# Substitutions in a minibinder against a fungal thioredoxin

A tryptophan just ahead of the active-site cysteine pair is the landmark of this site on thioredoxin from Agaricomycetes incertae sedis. The binder is an 83-residue miniprotein. The effect of each substitution on binding is judged by computer from a modelled interface, so neither structures nor outcomes are measurements.

Target sequence: MDATPKVFEDIVLKGGRKPVIVDFYADWCQPCRMLSPTLEQYTEDKSITDGKEFDLVTVDIDKQQELAAQYQVKSLPTVIAFKNGKQIDSFVGAIAPGLVRKFLMSL

Starting binder: RMLARYIFPTYEDALRRARRFIEEYADEGAEVEITEAMEYHEIEGRILPFPAVSVRVTRDGITRTLDVEYNPEERKFLADLYQ

Co-folded model of the target and the binder:
Amino acid sequence: MDATPKVFEDIVLKGGRKPVIVDFYADWCQPCRMLSPTLEQYTEDKSITDGKEFDLVTVDIDKQQELAAQYQVKSLPTVIAFKNGKQIDSFVGAIAPGLVRKFLMSL
Amino acid sequence: RMLARYIFPTYEDALRRARRFIEEYADEGAEVEITEAMEYHEIEGRILPFPAVSVRVTRDGITRTLDVEYNPEERKFLADLYQ
């Protein structure tokens, strides 16, 4: 789900206990293309995460420059996890799938 | 702890140093993690993307990391080695 400011407010900031994974990306960012499919798969397929559920919000930083600035996104990909409307963890760069799973399971 | 800093005019040169780091430190039992990113830097009032990479090698429970990133003030790539 690509973010607009309203989508971000409604899904991320007004979210509850289910973690919301925010993926900041751009079309020119080759490492983003390596990470995004893993995030999509791992947030949609609960069997990969032992039944733990997530929402995924994608933010195109070329379209949402104010959101990127608000969260001080200076490198891509940047992935930020929110729970109860608050940032609880993050990582930068196209990390390996095993590390993505570990990140998700820690939330 | 920073163990060394290498300075290169191009990303390609810095990548050669990163490959050598792997060759010199990673044995057959080592774990190698390579994480790529694109970083923004402001250059003369413009925000421009630059490639970056972090190479982590863990051998016998000890991790060394070589971080390659662009330094906009020197207009060079830095490769910083940590333990």
């Amino acid at each position: 789900m690509d973010a607009t400011p309203k989508v971000f407010e409604d899904i991320v900031l007004k979210g509850g206990r289910k973690p919301v994974i925010v993926d900041f990306y751009a079309d020119w960012c080759q490492p983003c293309r390596m990470l995004s499919p893993t995030l999509e798969q791992y947030t949609e397929d609960k069997s990969i995460t032992d039944g733990k559920e997530f929402d995924l919000v994608t933010v195109d930083i070329d379209k949402q420059q104010e959101l990127a600035a608000q969260y001080q996104v200076k490198s891509l990909p940047t992935v930020i996890a929110f729970k109860n409307g608050k940032q609880i963890d993050s990582f930068v760069g196209a990390i390996a799938p095993g590390l993505v799973r570990k990140f998700l399971m820690s939330l | 702890r920073m163990l060394a800093r290498y300075i290169f005019p191009t990303y390609e040169d810095a990548l050669r140093r990163a490959r050598r780091f792997i060759e010199e430190y990673a044995d057959e039992g080592a774990e190698v993690e390579i994480t790529e990113a694109m970083e923004y830097h402001e250059i003369e009032g413009r925000i421009l993307p630059f490639p970056a990479v972090s190479v982590r090698v863990t051998r016998d429970g000890i991790t060394r990391t070589l971080d390659v990133e662009y330094n906009p003030e020197e207009r060079k790539f830095l490769a910083d080695l940590y333990q």

The binder's second strand lies along the target's loops, where binder Glu36, Met38 and Tyr40 form backbone hydrogen bonds with target Ala94, Leu76 and Lys74, respectively. Binder Pro49, on the third strand, rests against target Trp28. Each step modifies the incumbent, the best design so far, and every substitution is in the binder.

## Step 1: Pro49 to Leu

Pro49 to Leu is predicted to impair binding. Proline sits against target Trp28, whereas the leucine variant cannot be placed reliably, leaving no new contacts to explain the loss. Pro49 stays.

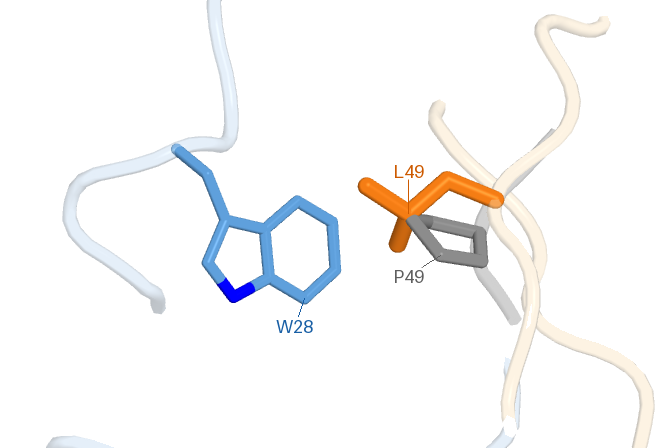
Pro49 to Leu beside target Trp28, with the old side chain gray, the new one orange and the target blue. Dashes in these pictures mark polar contacts in a single prediction; some don't hold up in repeat predictions, and the text doesn't count them.

## Step 2: Glu36 to Lys

With Glu36 to Lys, computed binding goes down sharply. Glutamate lies against target Pro31 while its backbone pairs with Ala94, and the variant has no dependable pose. A positive charge may suit this spot poorly, and the substitution is dropped.

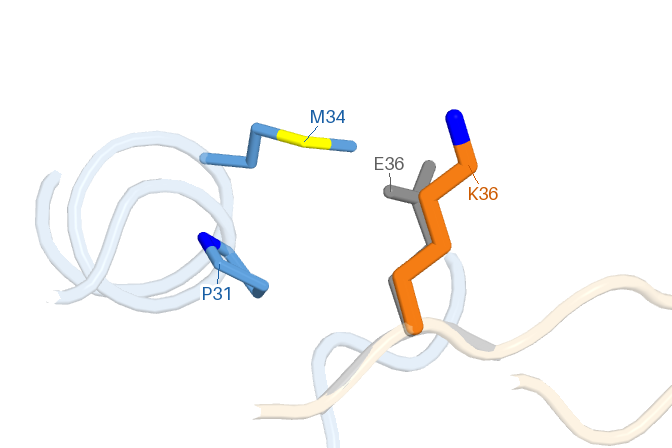
Glu36 to Lys, laid onto the earlier pose, near target Pro31 and Met34.

## Step 3: Glu36 to Tyr

Glu36 to Tyr is predicted to be deleterious, though less so than lysine. Defined contacts with target Pro31 and Ala94 again give way to an uncertain placement. The ring may be too bulky here. The starting design remains the incumbent.

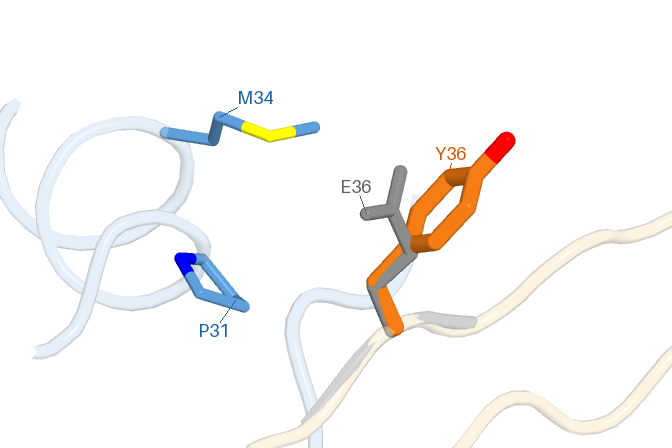
Glu36 to Tyr, superposed on the earlier pose, with target Pro31 and Met34.

## Step 4: Tyr40 to Thr

Tyr40 to Thr is predicted to improve binding. Tyrosine packs against target Trp28, Ile61 and Lys74. Threonine keeps only the Trp28 packing, but preserves the backbone pairing with Lys74 and adds another hydrogen bond to that residue's backbone. A short hydroxyl side chain can reach the neighboring main chain, which plausibly outweighs the lost packing. Thr40 is carried forward.

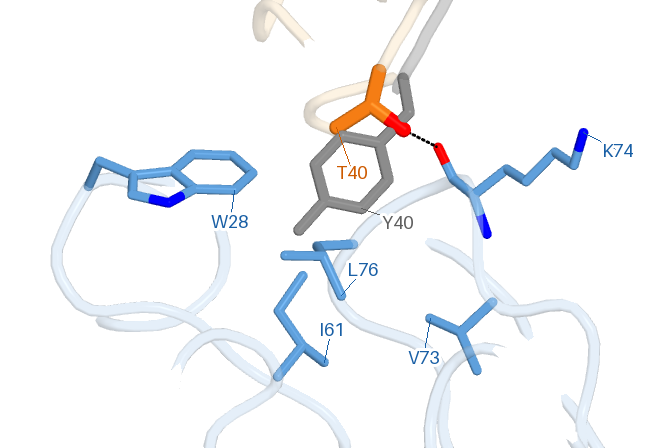
Tyr40 to Thr among target Trp28, Ile61 and Lys74.

## Step 5: Glu36 to Ile and Glu39 to Pro

Together, Glu36 to Ile and Glu39 to Pro are predicted to be beneficial. Ile36 retains the contact with target Pro31 and the backbone bond to Ala94, and also reaches Met34. Pro39 only grazes target Lys74 and Ser75, where glutamate packed against Ser75, and binder Thr40 loses its packing with target Trp28.

Isoleucine favors strands and suits the nonpolar patch on the target's helix, while proline may stiffen the binder's backbone. Neither is tested alone, so the credit cannot be assigned. Both enter the incumbent.

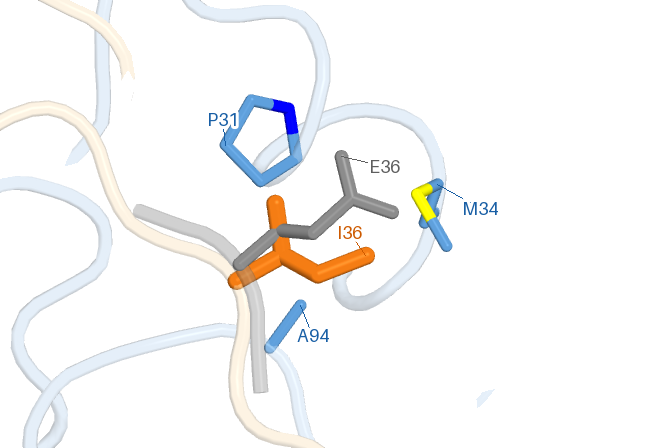
Glu36 to Ile with target Pro31, Met34 and Ala94.

## Step 6: Ile34 to Asp

Ile34 to Asp is predicted to impair binding severely. Isoleucine only brushes target Ala94 and Ile95, yet the variant loses a reliable pose. Such light contact hardly explains the drop; aspartate, charged and a poor strand former, may instead unsettle the second strand. Ile34 is retained.

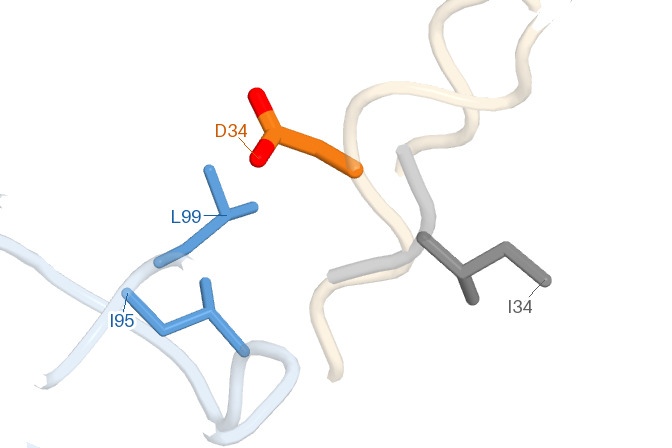
Ile34 to Asp, laid onto the earlier pose, near target Ile95 and Leu99.

## Step 7: Ile34 to Leu and Met38 to Phe

When Ile34 to Leu is combined with Met38 to Phe, computed binding goes far down. Binder Ile34 is marginal to the interface, but Met38 nestles against target Trp28, Cys29 and Pro31 and pairs its backbone with Leu76. The variant has no trustworthy placement. A rigid ring may not fit where flexible methionine does, although Leu34 could also contribute. Neither is kept.

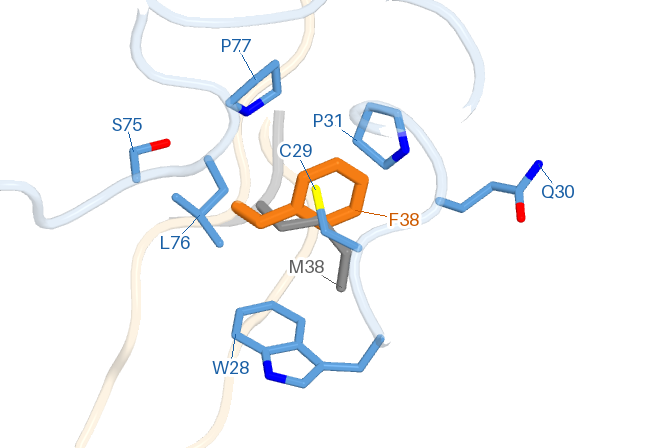
Met38 to Phe, superposed on the earlier pose, among target Trp28, Cys29, Pro31 and Leu76.

## Step 8: Met38 to Phe and Pro49 to Ser

Met38 to Phe with Pro49 to Ser is predicted to be strongly deleterious. Both original residues touch target Trp28. In the variant the binder docks differently, with Phe38 against target Gln65, Ala68 and Ala69, and Ser49 hydrogen bonded to Gln65. The move suggests that the hold around Trp28 is lost, through either substitution or both. The incumbent stands.

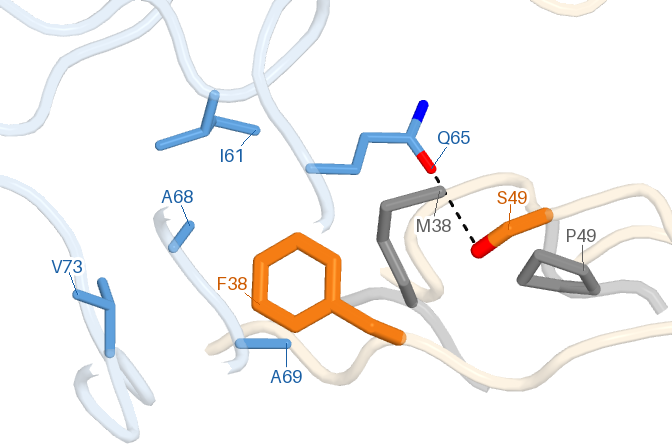
Met38 to Phe and Pro49 to Ser near target Gln65, Ala68 and Ala69, with the old binder laid onto the new pose.

## Step 9: Ile34 to Val

Ile34 to Val is predicted to be neutral. Valine skims target Ala94 and Ile95 just as isoleucine does. Set beside the aspartate result, this suggests that a nonpolar, beta-branched residue serves here mainly by supporting the strand. The incumbent keeps Ile34.

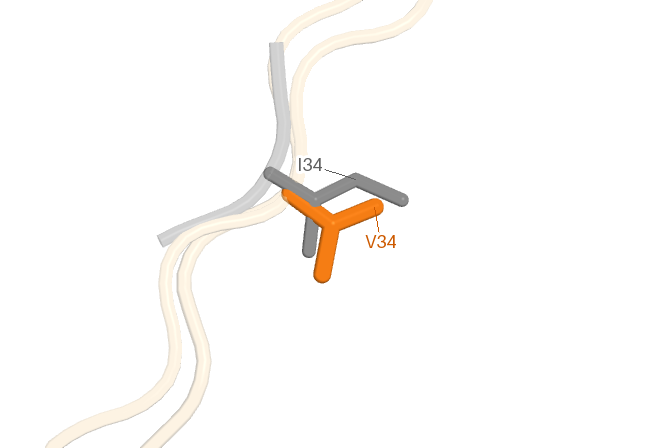
Ile34 to Val, with no target residue close enough to be drawn.

## Step 10: Glu33 to Arg and Pro39 to Leu

After Glu33 to Arg and Pro39 to Leu, computed binding goes down steeply. The old contacts are faint, Glu33 with target Leu99 and Pro39 with target Lys74 and Ser75, and the variant's position is unresolved. The contacts offer no explanation, though the charge reversal or the loss of proline's rigidity could matter. Both substitutions are discarded.

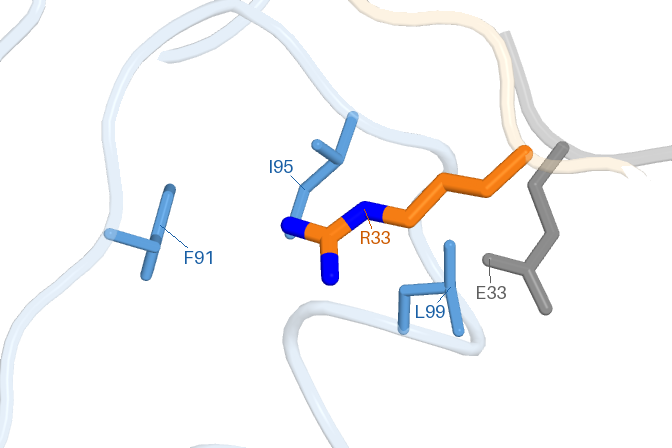
Glu33 to Arg near target Phe91, Ile95 and Leu99.

## Step 11: Met38 to Arg and Pro49 to Ala

Pairing Met38 to Arg with Pro49 to Ala is predicted to impair binding greatly. The pose changes, and both positions leave target Trp28: Arg38 hydrogen bonds to target Gln65, and Ala49 finds no consistent partner. A charge probably fits badly in methionine's nonpolar niche, but its effect cannot be separated from that of alanine. The incumbent is unchanged.

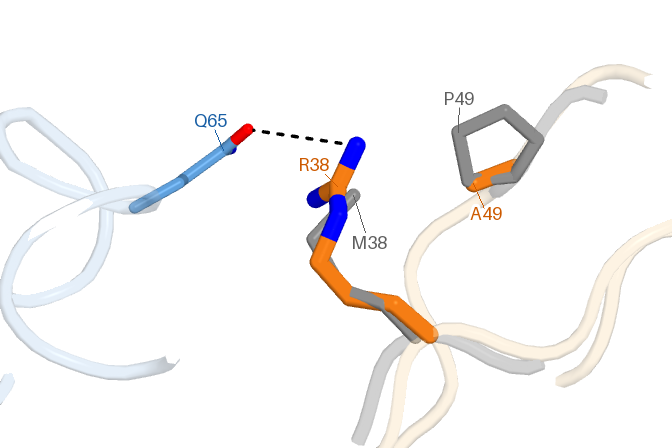
Met38 to Arg and Pro49 to Ala with target Gln65, the old binder superposed on the new pose.

## Step 12: Ala37 to Pro

Ala37 to Pro is predicted to be highly deleterious. Alanine lightly touches target Pro31, Ser75, Leu76 and Gly93, while the proline variant cannot be docked with confidence. Position 37 lies between two binder residues that pair with the target's backbone, so proline's ring may distort or crowd that stretch. Ala37 stays.

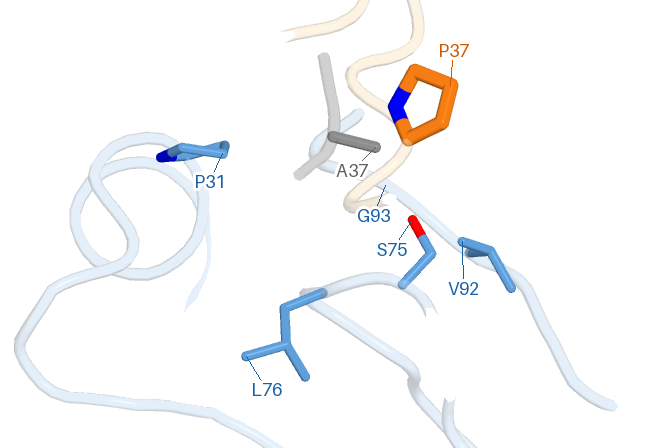
Ala37 to Pro, laid onto the earlier pose, among target Pro31, Ser75, Leu76 and Gly93.

## Step 13: Ala37 to Val

Ala37 to Val sends computed binding far down. Alanine's light contacts give way to an unreliable pose. Since valine is comfortable in strands, the likelier problem is a lack of room beside the target's loops. Valine is not adopted.

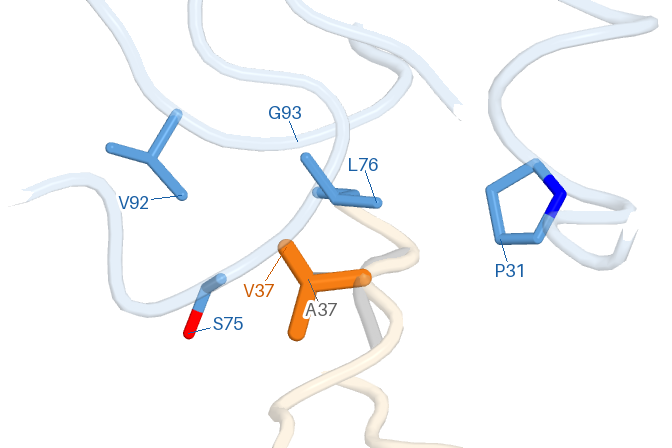
Ala37 to Val with target Pro31, Ser75, Leu76, Val92 and Gly93.

## Step 14: Ala37 to Gly

Ala37 to Gly is predicted to impair binding, less severely than proline or valine. Glycine grazes the same target residues as alanine, so the contacts do not account for the difference. Losing the methyl group may leave a small gap or loosen the strand. The incumbent keeps alanine.

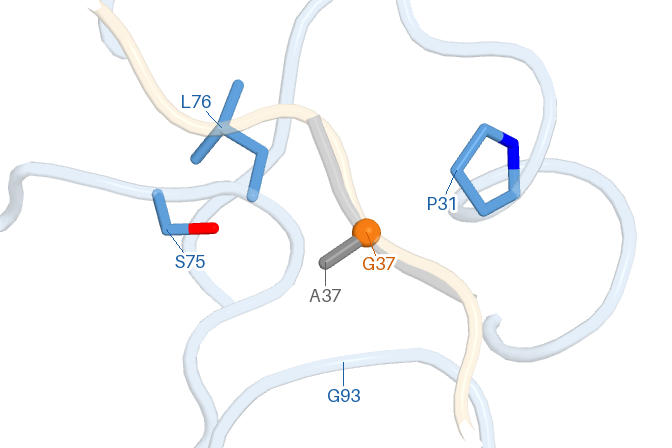
Ala37 to Gly beside target Pro31, Ser75, Leu76 and Gly93.

## Step 15: Pro49 to Trp

With Pro49 to Trp, computed binding goes up. Proline packs only against target Trp28, while tryptophan extends across Trp28, Ile61, Lys74, Ser75 and Leu76. Nearby, binder Thr40 trades its extra hydrogen bond to target Lys74 for packing against that residue.

A broad, flat ring appears to suit this surface. Leucine's result in step 1 hints that nonpolar bulk alone is insufficient, although that variant still had Tyr40 in the binder. Trp49 joins the incumbent.

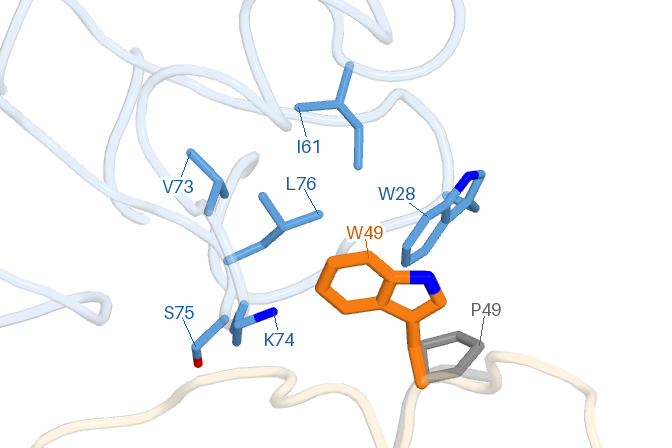
Pro49 to Trp among target Trp28, Ile61, Lys74, Ser75 and Leu76.

## Step 16: Glu33 to Gln and Thr40 to Ser

The combination of Glu33 to Gln and Thr40 to Ser is predicted to improve binding. Gln33, like glutamate, scarcely reaches target Leu99. Ser40 keeps the backbone pairing with target Lys74, gives up threonine's packing and restores the extra hydrogen bond. Serine may position its hydroxyl more easily near binder Trp49, but removing the charge at position 33 could also help. Both are carried forward.

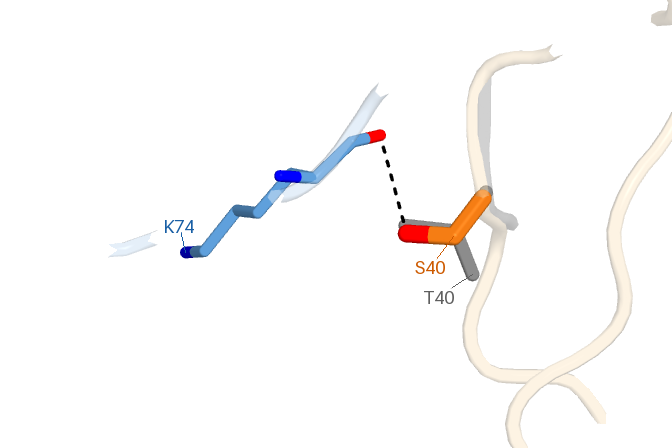
Thr40 to Ser beside target Lys74.

## Step 17: Ala37 to Leu

Ala37 to Leu is predicted to be severely deleterious. Despite its greater reach, leucine holds no stable contact with the target, whereas alanine brushes Pro31 and the adjacent loops. This agrees with a space too tight for anything much larger than a methyl group. Ala37 remains.

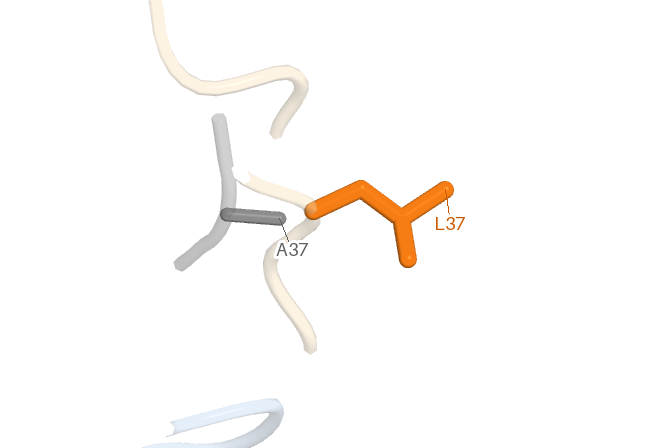
Ala37 to Leu, with the old binder laid onto the new pose and no target residue near enough to draw.

## Step 18: Trp49 to Phe

Trp49 to Phe leaves computed binding about the same. Phenylalanine keeps the packing against target Trp28, Ile61 and Leu76 but loses that with Lys74 and Ser75. The nonpolar contacts therefore seem to supply most of an aromatic ring's benefit here. The incumbent retains Trp49.

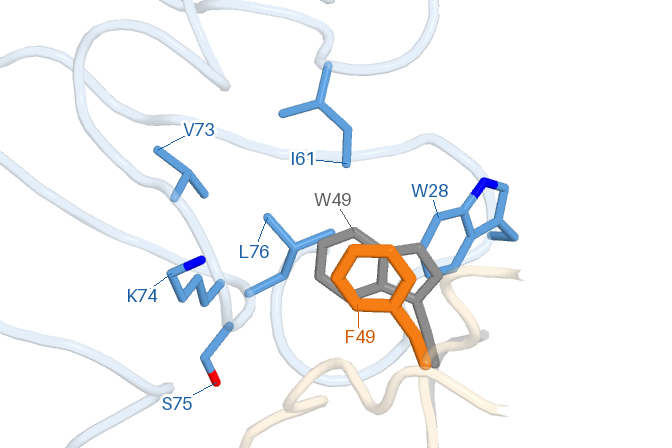
Trp49 to Phe with target Trp28, Ile61, Lys74, Ser75 and Leu76.

## The final design

The best design is the incumbent from step 16, whose predicted binding is far better than that of the starting binder. It carries Glu33 to Gln, Glu36 to Ile, Glu39 to Pro, Tyr40 to Ser and Pro49 to Trp, and its interface is modelled with confidence.

Final binder: RMLARYIFPTYEDALRRARRFIEEYADEGAEVQITIAMPSHEIEGRILWFPAVSVRVTRDGITRTLDVEYNPEERKFLADLYQ

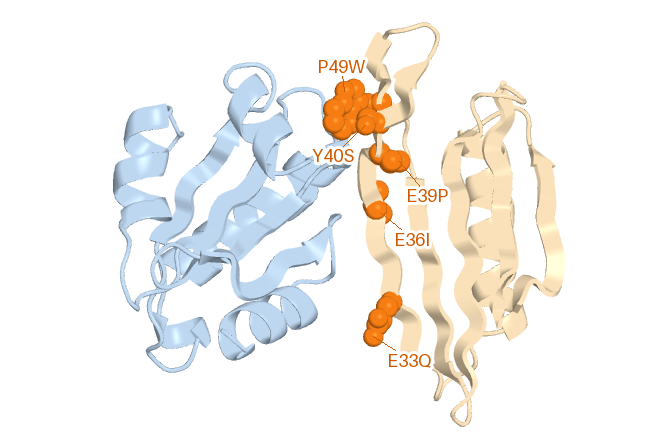
The whole final complex, with the target pale blue, the binder pale orange and the side chains that differ from the start as orange spheres.

## What this target wants from a binder

The predictions favor a strand whose positions 36, 38 and 40 hydrogen bond to the backbone of target Ala94, Leu76 and Lys74. At its center they favor methionine at 38, against target Trp28, Cys29 and Pro31, and alanine at 37, where both larger and smaller residues fare worse. Position 40 does best with a small hydroxyl side chain, and position 49 with an aromatic ring covering target Trp28, Ile61 and Leu76. Isoleucine at 36 suits target Pro31 and Met34, though its gain is seen only together with binder Pro39. Binder Thr35 packs against target Gly93 and Ile95 but is never varied.

The predictions disfavor lysine or tyrosine at 36, leucine at 49 in the starting design, and aspartate at 34, where isoleucine and valine serve about equally. Every replacement of Met38 fares badly, though each comes with a second substitution. Positions 34 and 37 show that light contact does not make a residue free to change, since either can cost much of the computed binding.